# Side-chain changes in a minibinder for a Streptomyces LuxR-type protein

The target is an HTH luxR-type domain-containing protein from Streptomyces.

Target sequence: MAAGDAVITPGLTRALIDAVRQQRTTHPLHQASGLDTLTGREHDVLIAAASGWSNAEIAERLSIAPTTVKTHVSNILAKIGARARVQAVAFAYESGLIRPAA

Starting minibinder: ESEEAIERLLERVAKLIKGGEFPEALEILERHVEDVAASDSPRRKRPMRQILQRVAIIVIRIARSSSSGSAPSAAFDDFFERLDALLDKLDD

Folding the sequences together gives this model.
Amino acid sequence: MAAGDAVITPGLTRALIDAVRQQRTTHPLHQASGLDTLTGREHDVLIAAASGWSNAEIAERLSIAPTTVKTHVSNILAKIGARARVQAVAFAYESGLIRPAA
Amino acid sequence: ESEEAIERLLERVAKLIKGGEFPEALEILERHVEDVAASDSPRRKRPMRQILQRVAIIVIRIARSSSSGSAPSAAFDDFFERLDALLDKLDD
Repeated sequence: MAAGDAVITPGLTRALIDAVRQQRTTHPLHQASGLDTLTGREHDVLIAAASGWSNAEIAERLSIAPTTVKTHVSNILAKIGARARVQAVAFAYESGLIRPAA
Repeated sequence: ESEEAIERLLERVAKLIKGGEFPEALEILERHVEDVAASDSPRRKRPMRQILQRVAIIVIRIARSSSSGSAPSAAFDDFFERLDALLDKLDD
């Protein structure tokens, strides 16, 4: 019955926890505050992307074109100062916008 | 979908990135992505995307740890762009 996060690998999990704490003392969530400027649709896209959905799956779920999903991703990247979609997802996790599965 | 295999993969990648071995880390990740794509198993794609996202989290934290030393930020930026390219391969 254990969830994936309940079976936490000590080495990687400890490193992630330490990095989060260091982040609070060194740099207040690098550009993560730009997350406040996302529209509701942009939030939905970011959350779906962070769950591992493909652009096609996101497009189908939100009833929009895959090219529209790409546009939303581009807008998200610009608003938070990220160069890559995987960066935006990582920032969302670090900011607490997306909770780890627990 | 072995958690032990995933943990081992992430640990290897993190060690390589900490040592500045970005091409070697990418080669390992690319090999895994290609294996998933070749399997014709759509159900394996989402877990692989999640692995790439976890790699990105690890790499961002490593990059922040070395920012005081002014490590080559271009190498980290290129790495993230290459990760996105791997993600795009899984959309097909």

All structures and outcomes below were computed by a structure prediction model, not measured, and real binding may differ.

## 1. D88E

The D88E variant was predicted to bind about as well as the starting design, which remained the current lead. On binder helix 4, D88 had formed a salt bridge with target R85. Glutamate kept the charge but, with its longer side chain, made no steady contact. Losing this bridge cost little, suggesting that it was dispensable.

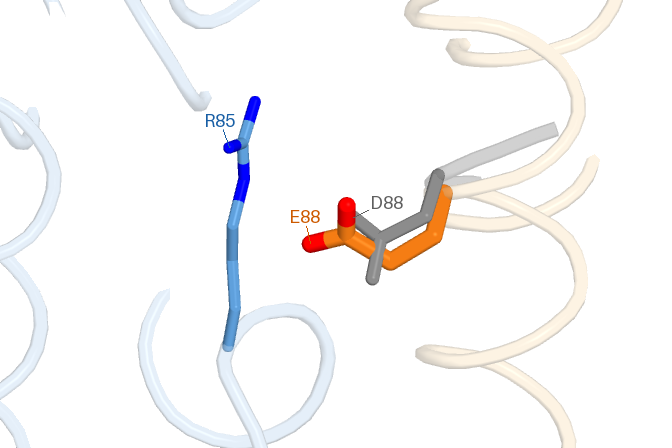
D88E beside target R85, with the old side chain gray, the new one orange and target residues blue. In every panel, a dashed line is a polar contact in that particular model; a bond that most other predictions lack is treated as absent in the text.

## 2. R46L/Q53R/R64K

The calculation strongly disfavored R46L/Q53R/R64K. All three sites lay on binder helix 3. R46 had rested against target G52 and W53 and paired with E57. Binder Q53 had hydrogen-bonded to the backbone of target A49 and touched A50 and V89, while binder R64 had paired with target E94. The model could no longer place the binder reliably. Removing a charge and enlarging a well-fitted glutamine were both plausible causes, but could not be separated.

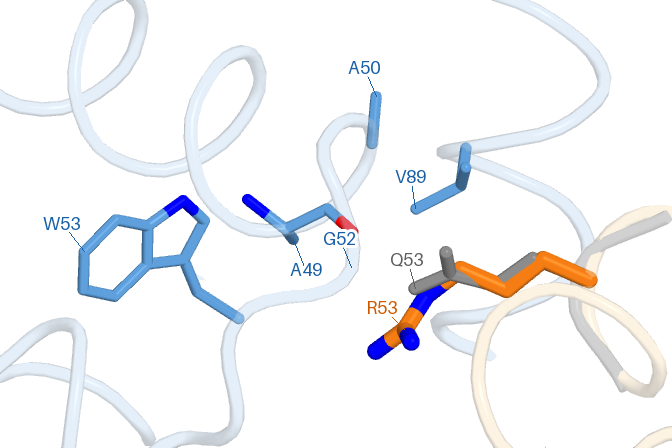
Q53R with target A49, A50, G52, W53 and V89.

## 3. L87K/D88Q

L87K/D88Q gave a poorer predicted binder. The new lysine on helix 4 still touched target V86, as leucine had, but brought a positive charge close to target R85. Glutamine at 88 lost the salt bridge to that same arginine. The binder shifted: its R46 lost target G52 and E57, and its Q53 traded the hydrogen bond to target A49 for contact with V86. Since losing the bridge had been tolerated in D88E, charge repulsion was the likelier explanation.

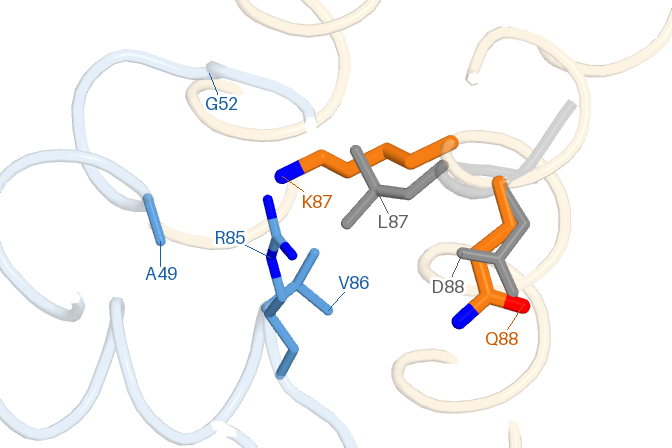
L87K/D88Q with target A49, G52, R85 and V86.

## 4. E11D/D77S/D84Y

By the model, E11D/D77S/D84Y was far less likely to bind. Binder E11, on helix 1, had made no steady target contact. On helix 4, D77 had paired with target R83, and D84 had nestled against target A84 and R85, hydrogen-bonding to the backbone of R85 and V86. No dependable binding arrangement emerged for the variant. A small carboxylate suits exposed backbone NH groups, so the bulky tyrosine was a reasonable suspect, though it was not tested alone.

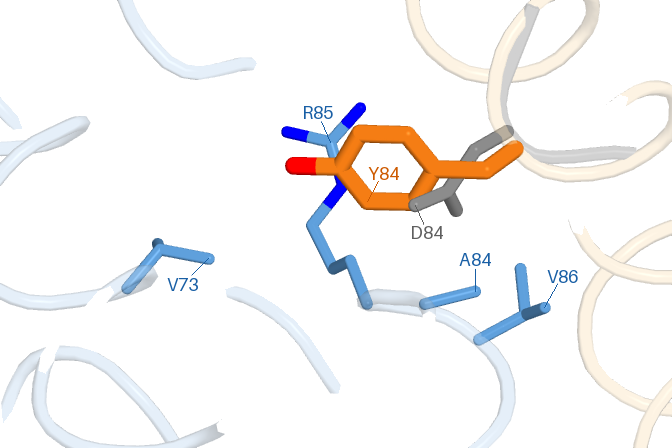
D84Y overlaid on the earlier complex, with target A84, R85 and V86.

## 5. R49Y

R49Y was predicted to bind far worse. From binder helix 3, R49 had lain along target loop residues G52 and S54, hydrogen-bonded to the G52 backbone and formed a salt bridge with E57. With tyrosine, the binder's placement became uncertain. This single mutation showed that the position mattered, probably because arginine supplies reach, hydrogen-bond donors and positive charge together, which a neutral ring cannot.

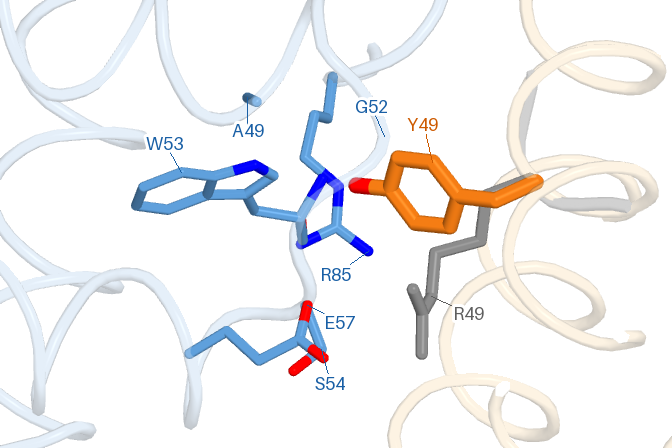
R49Y overlaid on the earlier complex, with target G52, W53, S54 and E57.

## 6. R46I/I58V

The R46I/I58V pair was disfavored by the calculation. Isoleucine at binder position 46 still touched target G52 but lost arginine's contact with W53 and its salt bridge with E57. Position 58, also on helix 3, made no steady target contact in either form. The shorter, uncharged side chain at 46 offered the simplest explanation, although I58V might have altered the binder's own packing.

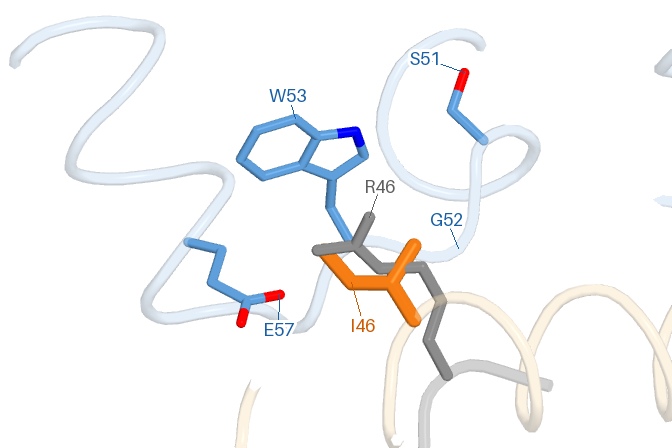
R46I with target S51, G52, W53 and E57.

## 7. I57R/F80Y

I57R/F80Y was a much better predicted binder and became the current lead. On helix 3, R57 lay against target A90 and Y93, as isoleucine had; arginine's long stem can cover nonpolar surface while its tip stays in water. On helix 4, Y80 kept phenylalanine's contact with target Q87 but left V86.

Elsewhere, the backbone of binder D84 gained a hydrogen bond to target R85. Binder R46 lost its bridge to target E57, and binder I60 and L87 lost their packing against target A90 and V86, respectively. These changes did not readily explain so large a gain, and neither mutation could be credited alone.

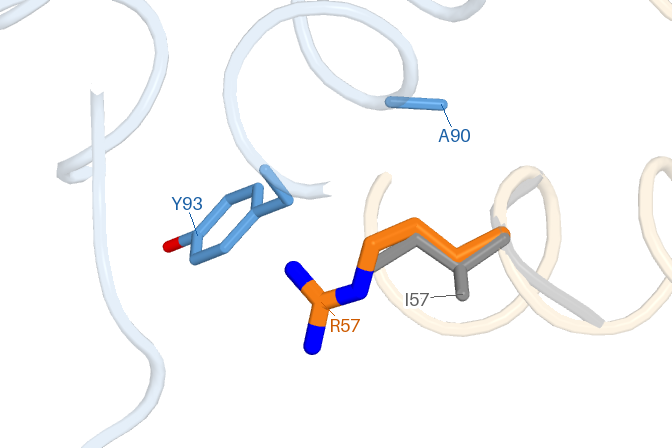
I57R with target A90 and Y93, the old binder overlaid on the new.

## 8. R49Y/D77R/L83M

Adding R49Y/D77R/L83M made binding far less likely, by the model. The mutations removed binder R49 from the target's G52 loop, reversed the charge facing target R83 and replaced the leucine resting on target V86. The model found no convincing complex. R49Y had been very damaging by itself, so this variant revealed little about the other two mutations.

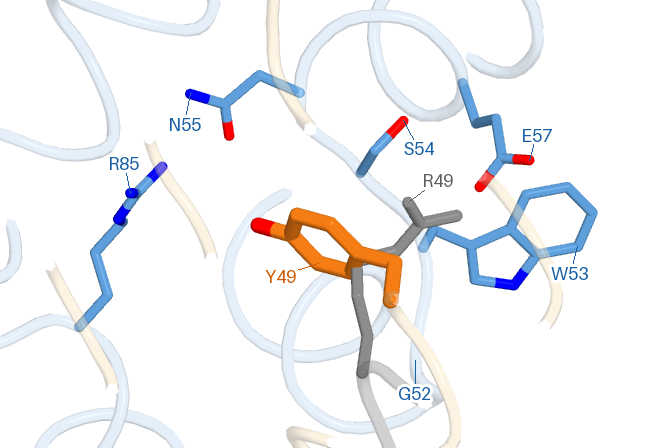
R49Y with target G52, W53, S54 and E57.

## 9. R46V/R57F/D88Y

R46V/R57F/D88Y was a far poorer predicted binder. In the current lead, R46 had hydrogen-bonded to the backbone of target S51 and touched G52 and W53. Binder R57 had covered target A90 and Y93, and binder D88 had paired with target R85. With all three charged side chains replaced by uncharged, greasier ones, no reliable placement remained, and the cause could not be narrowed to one site.

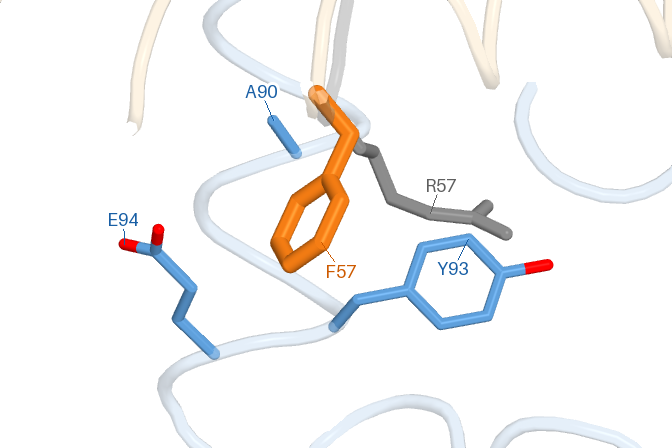
R57F overlaid on the earlier complex, with target A90, Y93 and E94.

## 10. R49H/D84L

The calculation weighed heavily against R49H/D84L. Histidine is shorter than arginine and usually neutral, making it an unlikely substitute at target G52 and E57. Leucine could reproduce neither binder D84's side-chain hydrogen bonds to the backbone of target R85 and V86 nor its salt bridge with R85. The binding arrangement became uncertain, and either loss might have been enough.

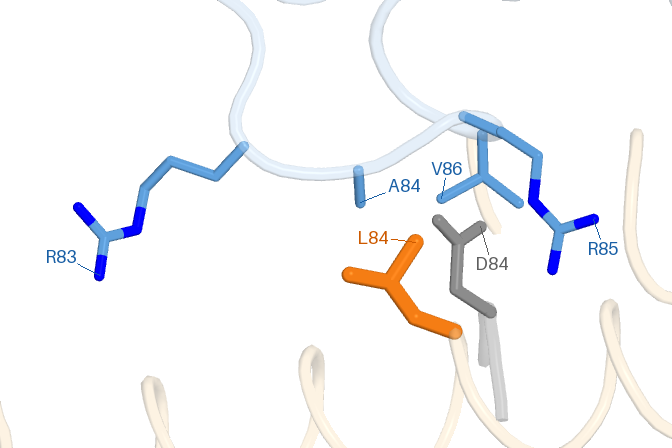
D84L overlaid on the earlier complex, with target R83, A84, R85 and V86.

## 11. Y80N

On its own, Y80N was predicted to bind worse. Asparagine kept tyrosine's contact with target Q87 and also touched V86, while binder I60 gained contact with target F91. Touching more residues therefore did not guarantee improvement. The contacts left the result unexplained, though a broad ring may have filled this site, or supported helix 4, better than a small amide.

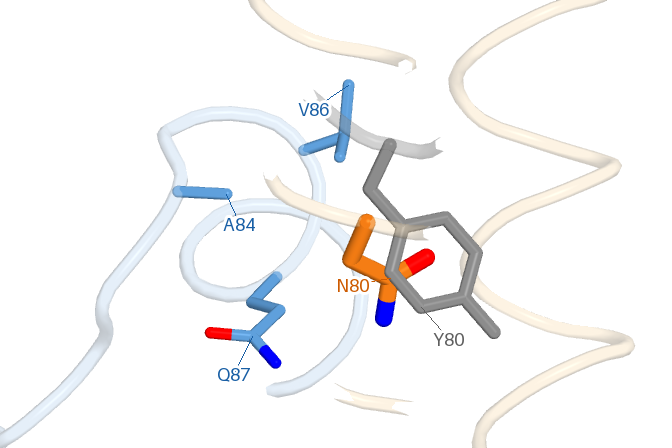
Y80N with target A84, V86 and Q87.

## 12. R46Y/R49W/Y80I

With R46Y/R49W/Y80I, the design was much less likely to bind, by the model. Aromatic rings replaced both binder arginines along target G52, and isoleucine replaced the ring beside target Q87. The model did not settle on a trustworthy complex. This agreed with the earlier sensitivity at binder positions 49 and 80, without isolating either.

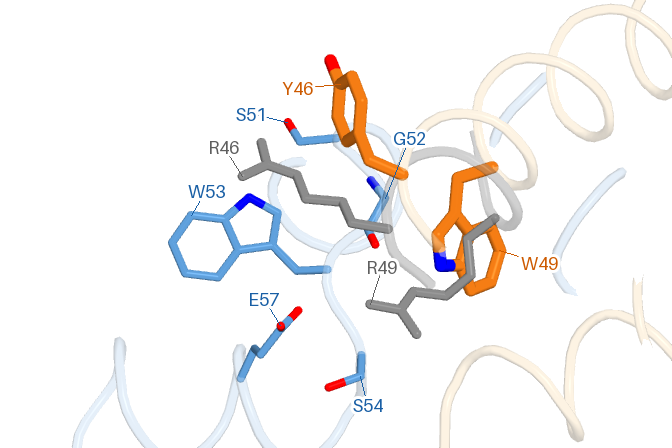
R46Y/R49W overlaid on the earlier complex, with target S51, G52, W53, S54 and E57.

## 13. R49N/R57Q

Predicted binding was far worse for R49N/R57Q. Neutral amides replaced the binder arginine that had paired with target E57 and the one that had covered target A90 and Y93, leaving the placement unresolved. Asparagine can donate hydrogen bonds, but probably lacked the length and charge useful at 49. The share due to R57Q remained unknown.

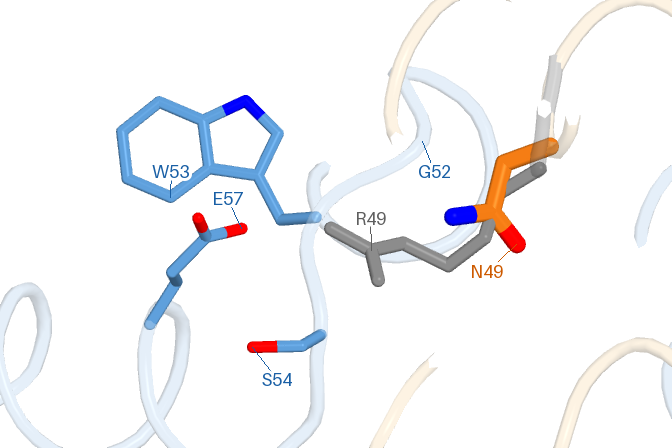
R49N overlaid on the earlier complex, with target G52, W53, S54 and E57.

## 14. D77Q

D77Q was favored by the calculation and joined I57R/F80Y in the current lead. Aspartate on helix 4 had touched target R83 and formed a salt bridge with it. Glutamine gave up the bridge, kept the packing and added a hydrogen bond to target Q87. Its extra reach apparently outweighed the lost charge, perhaps because binder E81 also paired with target R83.

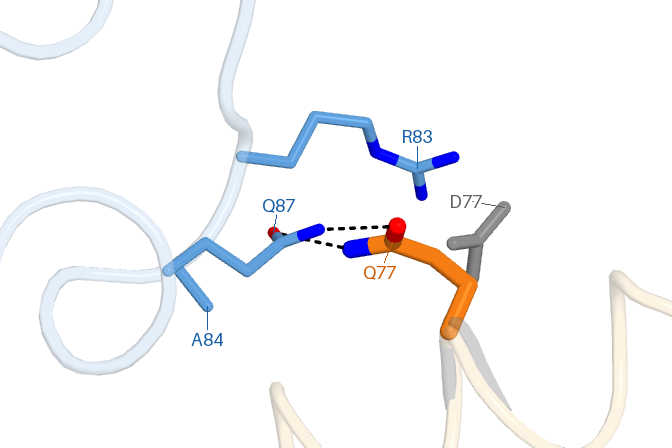
D77Q with target R83, A84 and Q87.

## 15. H32Y/V33T/A74E

The H32Y/V33T/A74E variant was predicted to bind better and became the current lead. Neither positions 32 and 33 on helix 2 nor position 74 on helix 4 made steady target contact, before or after. Yet binder R46 regained its bridge to target E57 and binder Y80 reached target V86, while binder D91 left target S54. The benefit was presumably indirect, perhaps a small adjustment of the helices, and could not be assigned to one mutation.

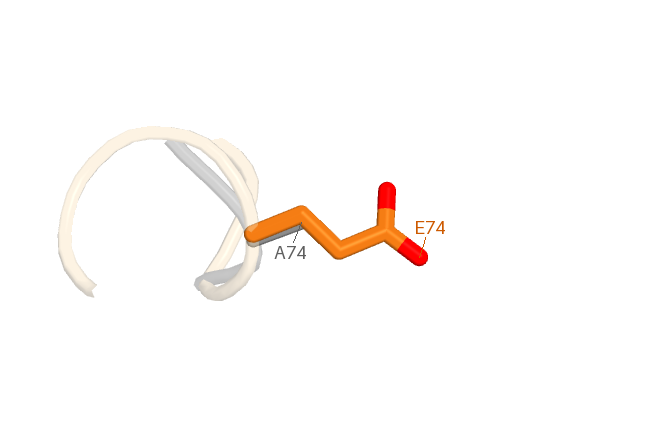
A74E, with no target residue near enough to be drawn.

## 16. I60V/L83T/L87V

I60V/L83T/L87V was strongly disfavored by the calculation. On helix 3, residue 60 switched from target Q87 to A90. On helix 4, T83 still touched target V86, and V87 only grazed R85 and V86, much as leucine had grazed V86. Binder Y80 lost target V86, and the backbone of binder D84 lost its hydrogen bond to target R85. New contacts from binder D91 to target S54 and R85 did not compensate. Shrinking three nonpolar side chains together probably loosened the packing around target V86.

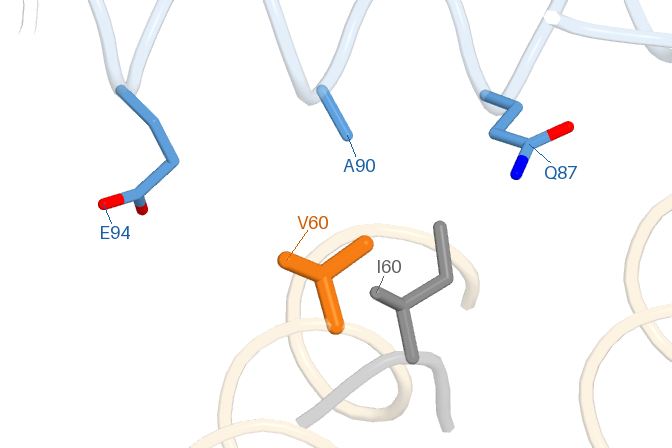
I60V with target Q87, A90 and E94.

## What the predictions favored

The best design came from variant 15 and carried H32Y/V33T/I57R/A74E/D77Q/F80Y. It was a far better predicted binder than the start, with a confidently modelled interface.

Final sequence: ESEEAIERLLERVAKLIKGGEFPEALEILERYTEDVAASDSPRRKRPMRQILQRVARIVIRIARSSSSGSAPSEAFQDFYERLDALLDKLDD

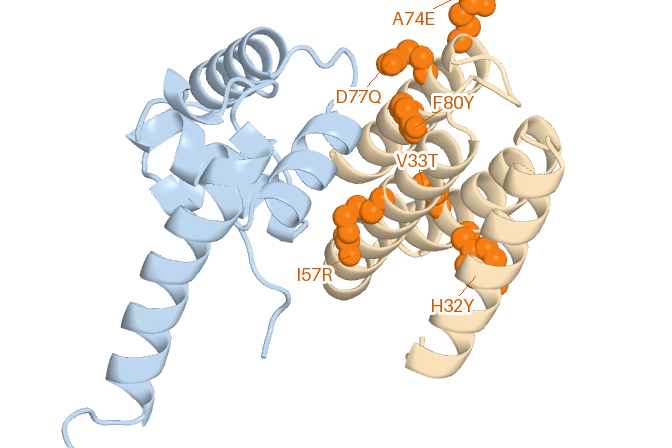
The final complex, with the target pale blue, the binder pale orange and side chains that differ from the start as orange spheres.

On binder helix 3, the predictions favored long, positive side chains facing the target's G52 loop and E57. The evidence was clearest for R49, and less direct for R46. Binder Q50 and Q53 supplied hydrogen bonds to the target backbone, R57 covered target A90 and Y93, and R64 paired with target E94.

On helix 4, the favored side chains were glutamine at 77, reaching target Q87, and an aromatic ring at 80, against target V86 and Q87. A small acid at 84 met the backbone of target R85 and V86, although its replacements were only tested in combination. The salt bridge from binder D88 appeared optional.

The predictions argued against replacing binder R49 or D84, placing positive charge near target R85, or shrinking the nonpolar side chains at binder positions 60, 83 and 87 together.